Engineer: The target is an SCP2 domain-containing protein from an Acidimicrobiia bacterium: MVRFLSPEWVAAATDALQSAGVTTDGGPPLVIQQVVEHPDGIRSTYRIRLDADGAEALGGFSGDATVVYRQSYEVASGIAGGELDAHVEFLMGRVVVSGDTKALVGHRAALERLSTALTGLREITDF

The starting binder is a nanobody, numbered sequentially along its chain: EVQLVESGGGLVQPGGSLRLSCAASGRDIDLYNFGWFRQAPGKGRELVASIFSNGVTKYYPDSVEGRFTISRDNAKRMVYLQMNSLRAEDTAVYYCAAWLGVDLFIGNAYWGQGTQVTVSS

The two are predicted to dock like this:
Amino acid sequence: MVRFLSPEWVAAATDALQSAGVTTDGGPPLVIQQVVEHPDGIRSTYRIRLDADGAEALGGFSGDATVVYRQSYEVASGIAGGELDAHVEFLMGRVVVSGDTKALVGHRAALERLSTALTGLREITDF
Amino acid sequence: EVQLVESGGGLVQPGGSLRLSCAASGRDIDLYNFGWFRQAPGKGRELVASIFSNGVTKYYPDSVEGRFTISRDNAKRMVYLQMNSLRAEDTAVYYCAAWLGVDLFIGNAYWGQGTQVTVSS
Repeated sequence: MVRFLSPEWVAAATDALQSAGVTTDGGPPLVIQQVVEHPDGIRSTYRIRLDADGAEALGGFSGDATVVYRQSYEVASGIAGGELDAHVEFLMGRVVVSGDTKALVGHRAALERLSTALTGLREITDF
Repeated sequence: EVQLVESGGGLVQPGGSLRLSCAASGRDIDLYNFGWFRQAPGKGRELVASIFSNGVTKYYPDSVEGRFTISRDNAKRMVYLQMNSLRAEDTAVYYCAAWLGVDLFIGNAYWGQGTQVTVSS
């Protein structure tokens, strides 16, 4: 078991993305930044980068993100654990997105594979 | 930006049918996924149907599977929810929603004002 959002979890995310063979399928590179705000005011940040060669998860914040997602730890852990529906949380404003959100349309297949791989981490994640 | 206006709500007896409509306006409507959500008094808002931008991929939770059908007509900029075999527990305010993206990676979401559906004897 690895702690959600830990460096070990981020490494496990990279392994899952690489095992699934996630790429942009010829589309432009995509950088998805995640910002998770903990109850104590501390922020966990990581980002997913993908291009024609593959995908990886990296700790920290980058200024080159295509889109940035912001949410509380409770919302992030609930979505990752399957207790909360990402559609509902986003539409209710509990997940906030900024940046070039139209780029998401051009990457539909890659985003589906990313989502499947990240959902698979649930079984090894301690929330 | 996208604007959504729901219509077609009303009072209906158990076992009856009702068709909700959602008129969408704005840019790039054909790129959006659409869904219907409902909220009963004192409860959270829940998804009851969605249809992807490809017009073919649809999702229904078990509570409405086989009874509700979502469809879209991009030429008319309309989204519909056909509700059959209505039950008292379907009583709620129904909201049309539009969003970009897929699964865990959603963006540019909009809501309508809602339309009341009441199922009662």

Where do they meet?

Analyst: On a largely helical surface. The binder's CDR3 loop places Phe105 among the target's Ile32, Tyr69, Leu111, Leu114 and Ser115, while its Phe37, Trp99 and Trp111 lie against target Leu91. Structures and outcomes here are computed rather than measured, with each effect drawn from a comparison of predicted interfaces.

Engineer: Describe the change in predicted affinity from D103S, in CDR3.

Analyst: Predicted affinity falls. The binder's Asp103 rests against target Ser115, whereas the shorter serine only grazes Ala86, His87 and Ser115. The starting design remains the current lead.

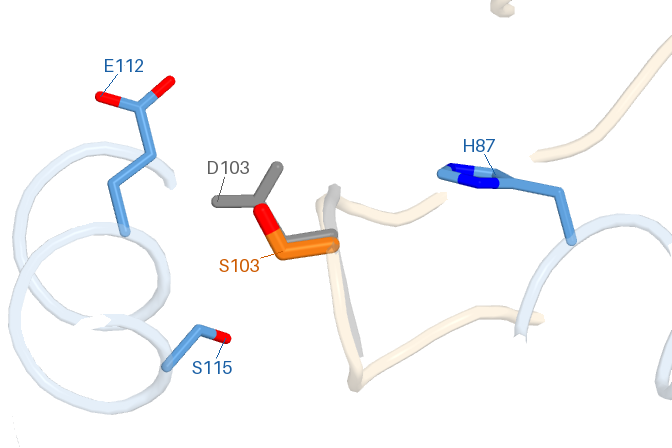
D103S near target His87, Glu112 and Ser115, with the old side chain gray, the new one orange and target residues blue. The close-ups each come from a single predicted structure, whose polar contacts are dashed; the text counts only contacts that most of the models share.

Engineer: Would F52I in CDR2, with L100A in CDR3, strengthen the grip?

Analyst: No, the modelled grip weakens. Position 52 leaves target Arg108, and position 100 loses Lys102 and scarcely reaches Val105. Binder Asp28 also loses its salt bridge to Lys102. Both side chains shrink, and either could be responsible.

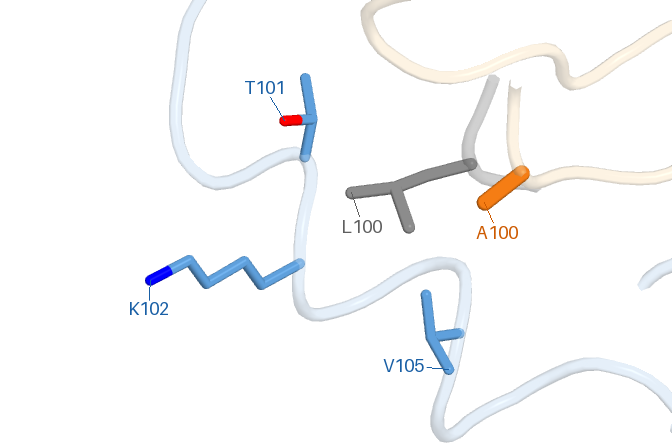
L100A beside target Thr101, Lys102 and Val105.

Engineer: What consequence do F105G and G107I, both in CDR3, have for binding?

Analyst: Predicted binding becomes much weaker, with no reliable placement of the binder. The pair removes the ring from its hydrophobic pocket and adds bulk where glycine skims target Phe90, Val97, Thr101 and Leu104. This candidate cannot separate those effects.

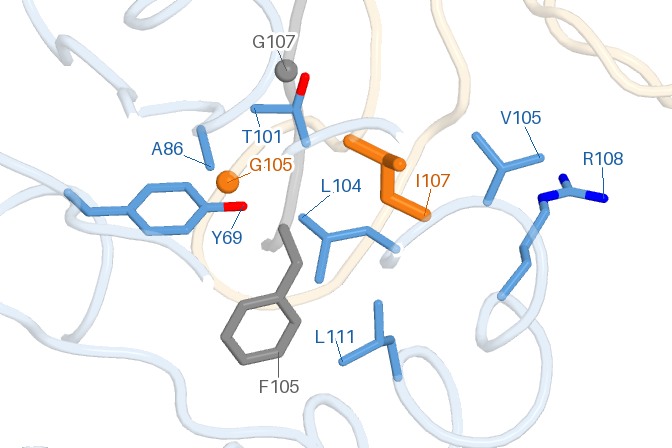
F105G and G107I with target Tyr69, Thr101, Leu104 and Leu111.

Engineer: How does predicted affinity change with D103G?

Analyst: It rises, and this becomes the current lead. Gly103 trades contact with target Ser115 for a backbone hydrogen bond to His87. Binder Trp99 also bonds to His87 and binder Leu104 reaches Leu118, although the Lys102 contacts disappear. Since serine does not help, glycine's backbone freedom may matter more than removing the charge.

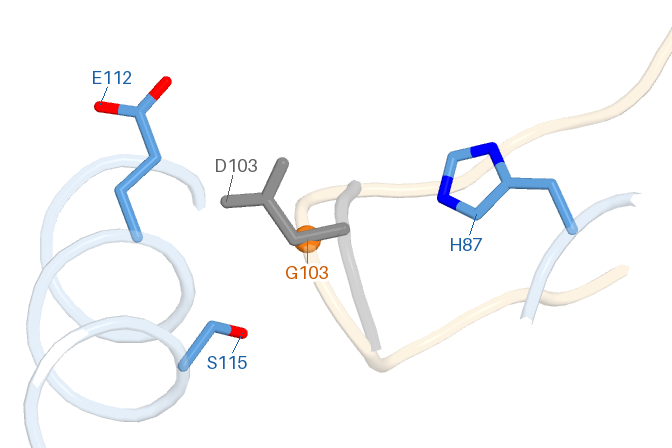
D103G near target His87, Glu112 and Ser115.

Engineer: Would L31E in CDR1, with I106P in CDR3, tighten the hold?

Analyst: Yes, predicted binding strengthens, and both join the current lead. Glu31, like leucine, only brushes target Val105 and Arg108. Pro106 keeps isoleucine's backbone hydrogen bond to Tyr69 and its packing against Ala86, His87 and Phe90, while binder Trp99 and Gly103 lose their His87 bonds. Contacts do not explain the gain. Loop stiffening or charge attraction might, but neither substitution is isolated.

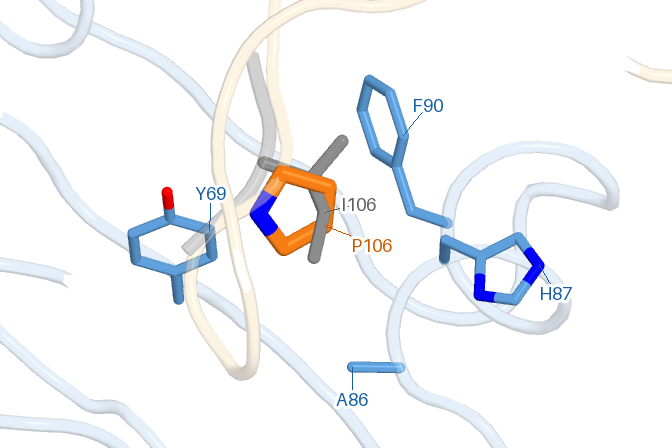
I106P against target Tyr69, Ala86, His87 and Phe90.

Engineer: What do F105Y and G107D do to binding?

Analyst: Modelled binding becomes much weaker, and the pose shifts. The ring at 105 leaves target Ile32, Tyr69 and Leu114 for Leu104, Val105 and Arg108. Asp107 forms a salt bridge with Arg108, which apparently cannot make up for the rearrangement.

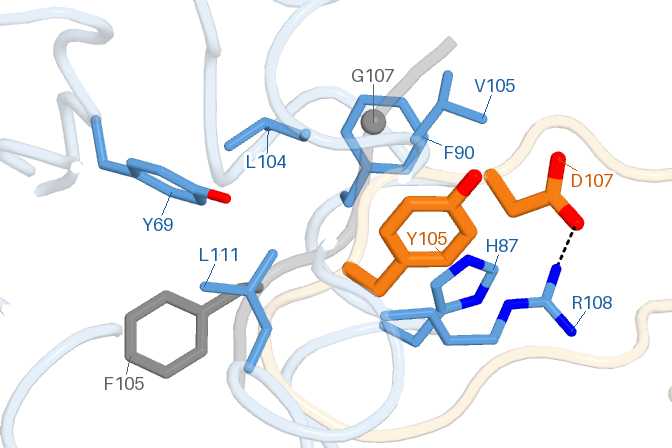
F105Y and G107D with target Tyr69, His87, Arg108 and Leu111.

Engineer: Describe the effect of S53D, in CDR2, on predicted affinity.

Analyst: Predicted affinity falls, even though serine's hydrogen bond to target Arg108 becomes a salt bridge and two bonds to His87 return. The contacts leave this unexplained, though stripping water from a carboxylate can cost more than its pairing repays.

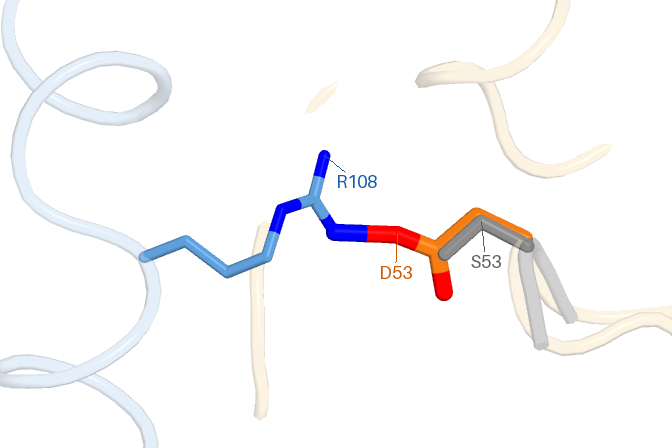
S53D beside target Arg108.

Engineer: Would F105G alone strengthen the grip?

Analyst: No, the predicted grip weakens sharply, and no dependable pose emerges. Glycine has nothing to replace the ring's packing against target Ile32, Tyr69, Leu111 and Leu114. That suggests Phe105 anchors the loop.

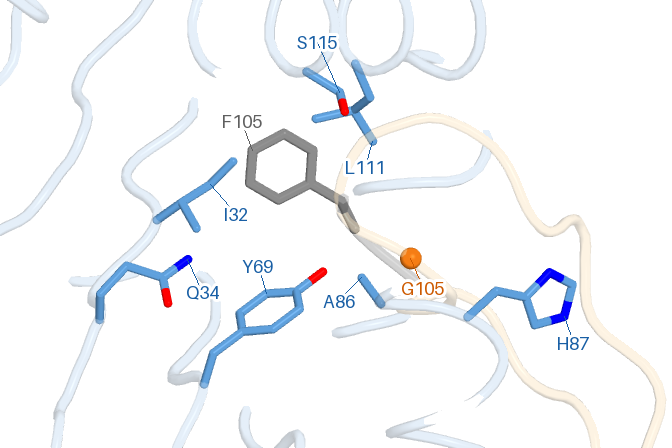
F105G amid target Ile32, Tyr69, Leu111 and Ser115.

Engineer: What follows from P106I with A109P, both in CDR3?

Analyst: Computed binding becomes much weaker. Ile106 keeps the bond to target Tyr69 but loses Ala86, and position 109 moves from Phe90 to Leu91. Earlier leads accommodate Ile106, so the new proline may strain the loop, though the blame cannot be divided.

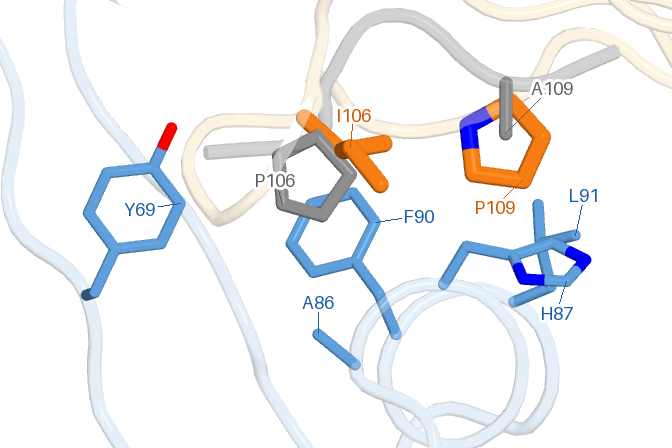
P106I and A109P with target Tyr69, Ala86, Phe90 and Leu91.

Engineer: How does predicted affinity respond to N33K in CDR1 and S50R in CDR2?

Analyst: It falls steeply. Position 33 goes from no stable contact to grazing target His87. Arg50 replaces serine's hydrogen bond to His87 with a salt bridge to Asp85, and binder Ser53 loses Arg108. Two long, positive side chains may fit poorly here.

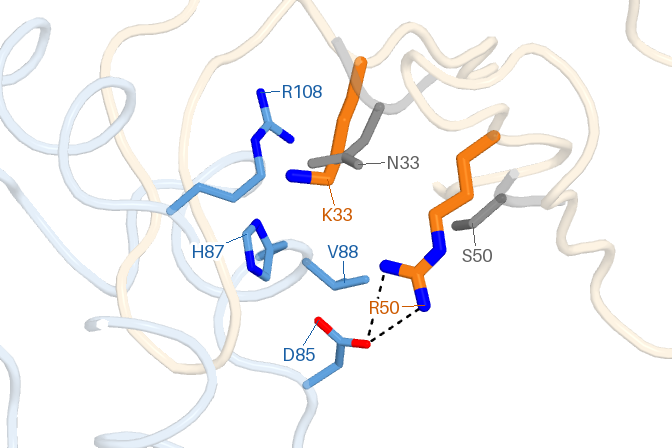
S50R and N33K near target Asp85, His87, Val88 and Arg108.

Engineer: Would V102L, in CDR3, improve the grip?

Analyst: Yes, predicted binding strengthens, giving a new current lead. Valine touches target Arg108, Leu111 and Glu112, whereas leucine lies against Leu104 and Arg108, with its backbone bonding to His87. Binder Glu31 gains a salt bridge to Arg108, Gly101 a backbone bond to it, and Phe105 reaches Leu118. The longer side chain seems to reseat the loop, at the price of a few contacts, including binder Ser53's bond to Arg108.

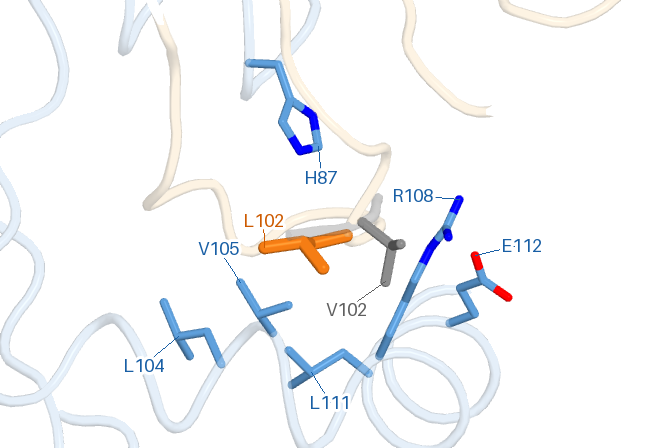
V102L among target His87, Leu104, Arg108, Leu111 and Glu112.

Engineer: What consequence do L102N and F105S have?

Analyst: Predicted binding becomes far weaker, and the binder has no trustworthy pose. Polar side chains replace both the leucine against target Leu104 and the pocket-filling ring. Given F105G, losing the ring could be enough.

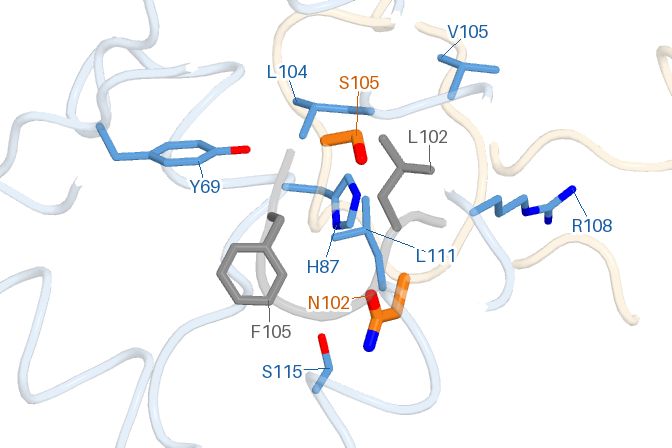
F105S and L102N, overlaid on the earlier design's pose, with target Tyr69, His87, Leu104 and Leu111.

Engineer: Describe what L100Y does to predicted affinity.

Analyst: It drops sharply. Tyrosine keeps leucine's packing against target Arg108, hydrogen bonds to it and adds Val105. However, binder positions 100 and 102 both lose their backbone bonds to His87, so the larger ring may displace the loop.

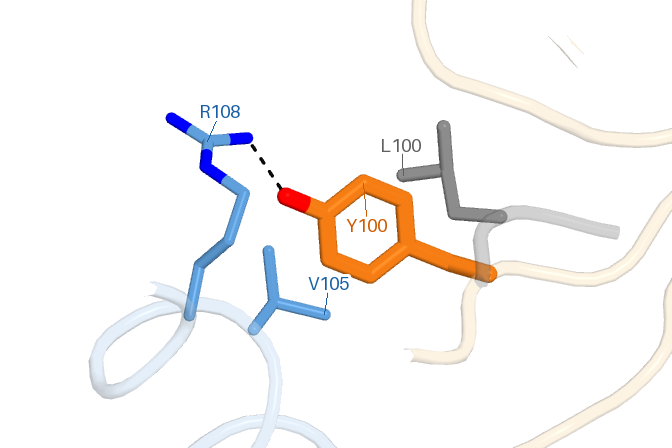
L100Y beside target Val105 and Arg108.

Engineer: Would L104P with F105Y, in CDR3, strengthen binding?

Analyst: No, modelled binding weakens greatly. Pro104 still touches target Ser115 but loses leucine's backbone hydrogen bond, plausibly because proline has no amide hydrogen. Tyr105 stays in the pocket but loses Leu118, and its hydroxyl may suit these greasy surroundings poorly. Either could account for the drop.

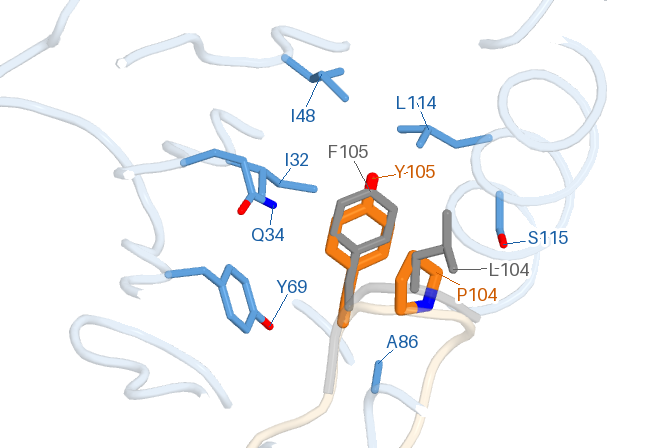
F105Y and L104P with target Ile32, Tyr69, Leu114 and Ser115.

Engineer: What does G107W do to binding?

Analyst: Predicted binding becomes much weaker. Tryptophan presses against target Thr101, Leu104 and Val105, where glycine makes only light contact with the surface. Binder Gly101 loses its Arg108 bond and Asn108 leaves Val105. Together with the isoleucine and aspartate candidates, this suggests the loop needs glycine's size or flexibility.

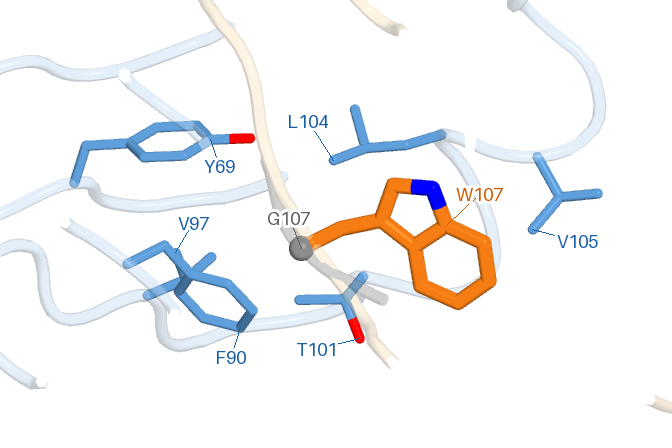
G107W against target Phe90, Thr101, Leu104 and Val105.

Engineer: How does predicted affinity change with W99L and L104F, both in CDR3?

Analyst: It falls steeply. Leu99 keeps target His87 but loses tryptophan's contact with Leu91. Phe104 retains the backbone bond to Ser115 and reaches Ile79 and Leu118. Uncovering Leu91 may outweigh that gain, but the substitutions are not separated.

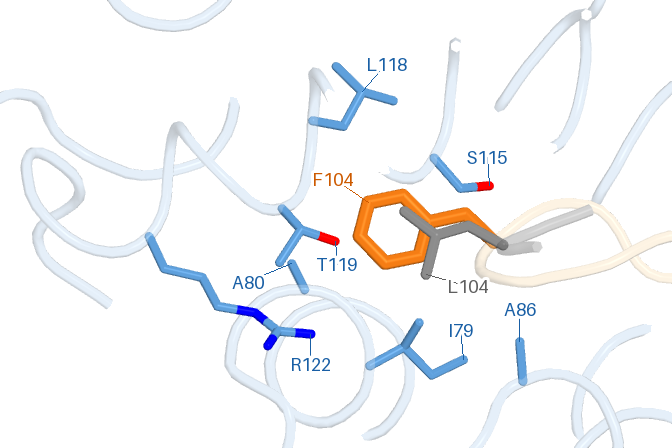
L104F near target Ile79, Ser115 and Leu118.

Engineer: Which design comes out best overall?

Analyst: The one carrying L31E, V102L, D103G and I106P. It has a confidently modelled interface and is predicted to bind far better than the start: EVQLVESGGGLVQPGGSLRLSCAASGRDIDEYNFGWFRQAPGKGRELVASIFSNGVTKYYPDSVEGRFTISRDNAKRMVYLQMNSLRAEDTAVYYCAAWLGLGLFPGNAYWGQGTQVTVSS

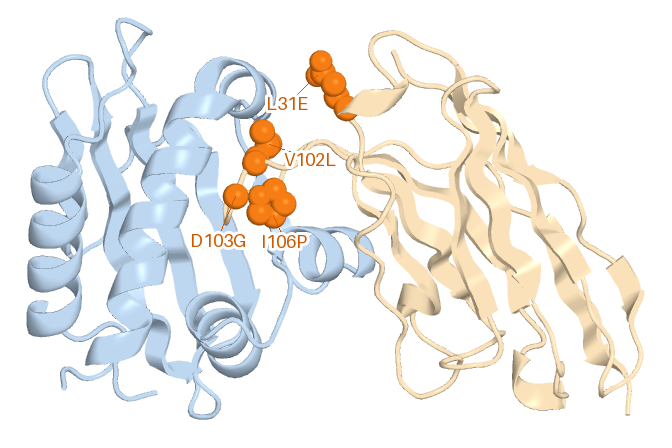
The final complex, with the target pale blue, the binder pale orange and side chains that differ from the start as orange spheres.

Engineer: What does this target want from a binder?

Analyst: The predictions favor phenylalanine at binder position 105, filling the pocket of target Ile32, Tyr69, Leu111, Leu114 and Leu118. Around it, they favor a loop whose backbone bonds to Tyr69, His87, Arg108 and Ser115, with leucines at 100, 102 and 104, glycines at 103 and 107, and proline at 106. Binder Glu31 pairs with target Arg108, while the aromatic Phe37, Trp99 and Trp111 cover Leu91.

They disfavor removing the ring at 105, adding bulk at 100 or 107, and placing aspartate at 53. Candidates with proline at 104 or 109, or positive charges at 33 and 50, also fare badly, though only as paired substitutions. An extra salt bridge or a larger side chain is no guarantee of better predicted binding, and preserving the fit of CDR3 appears to matter more.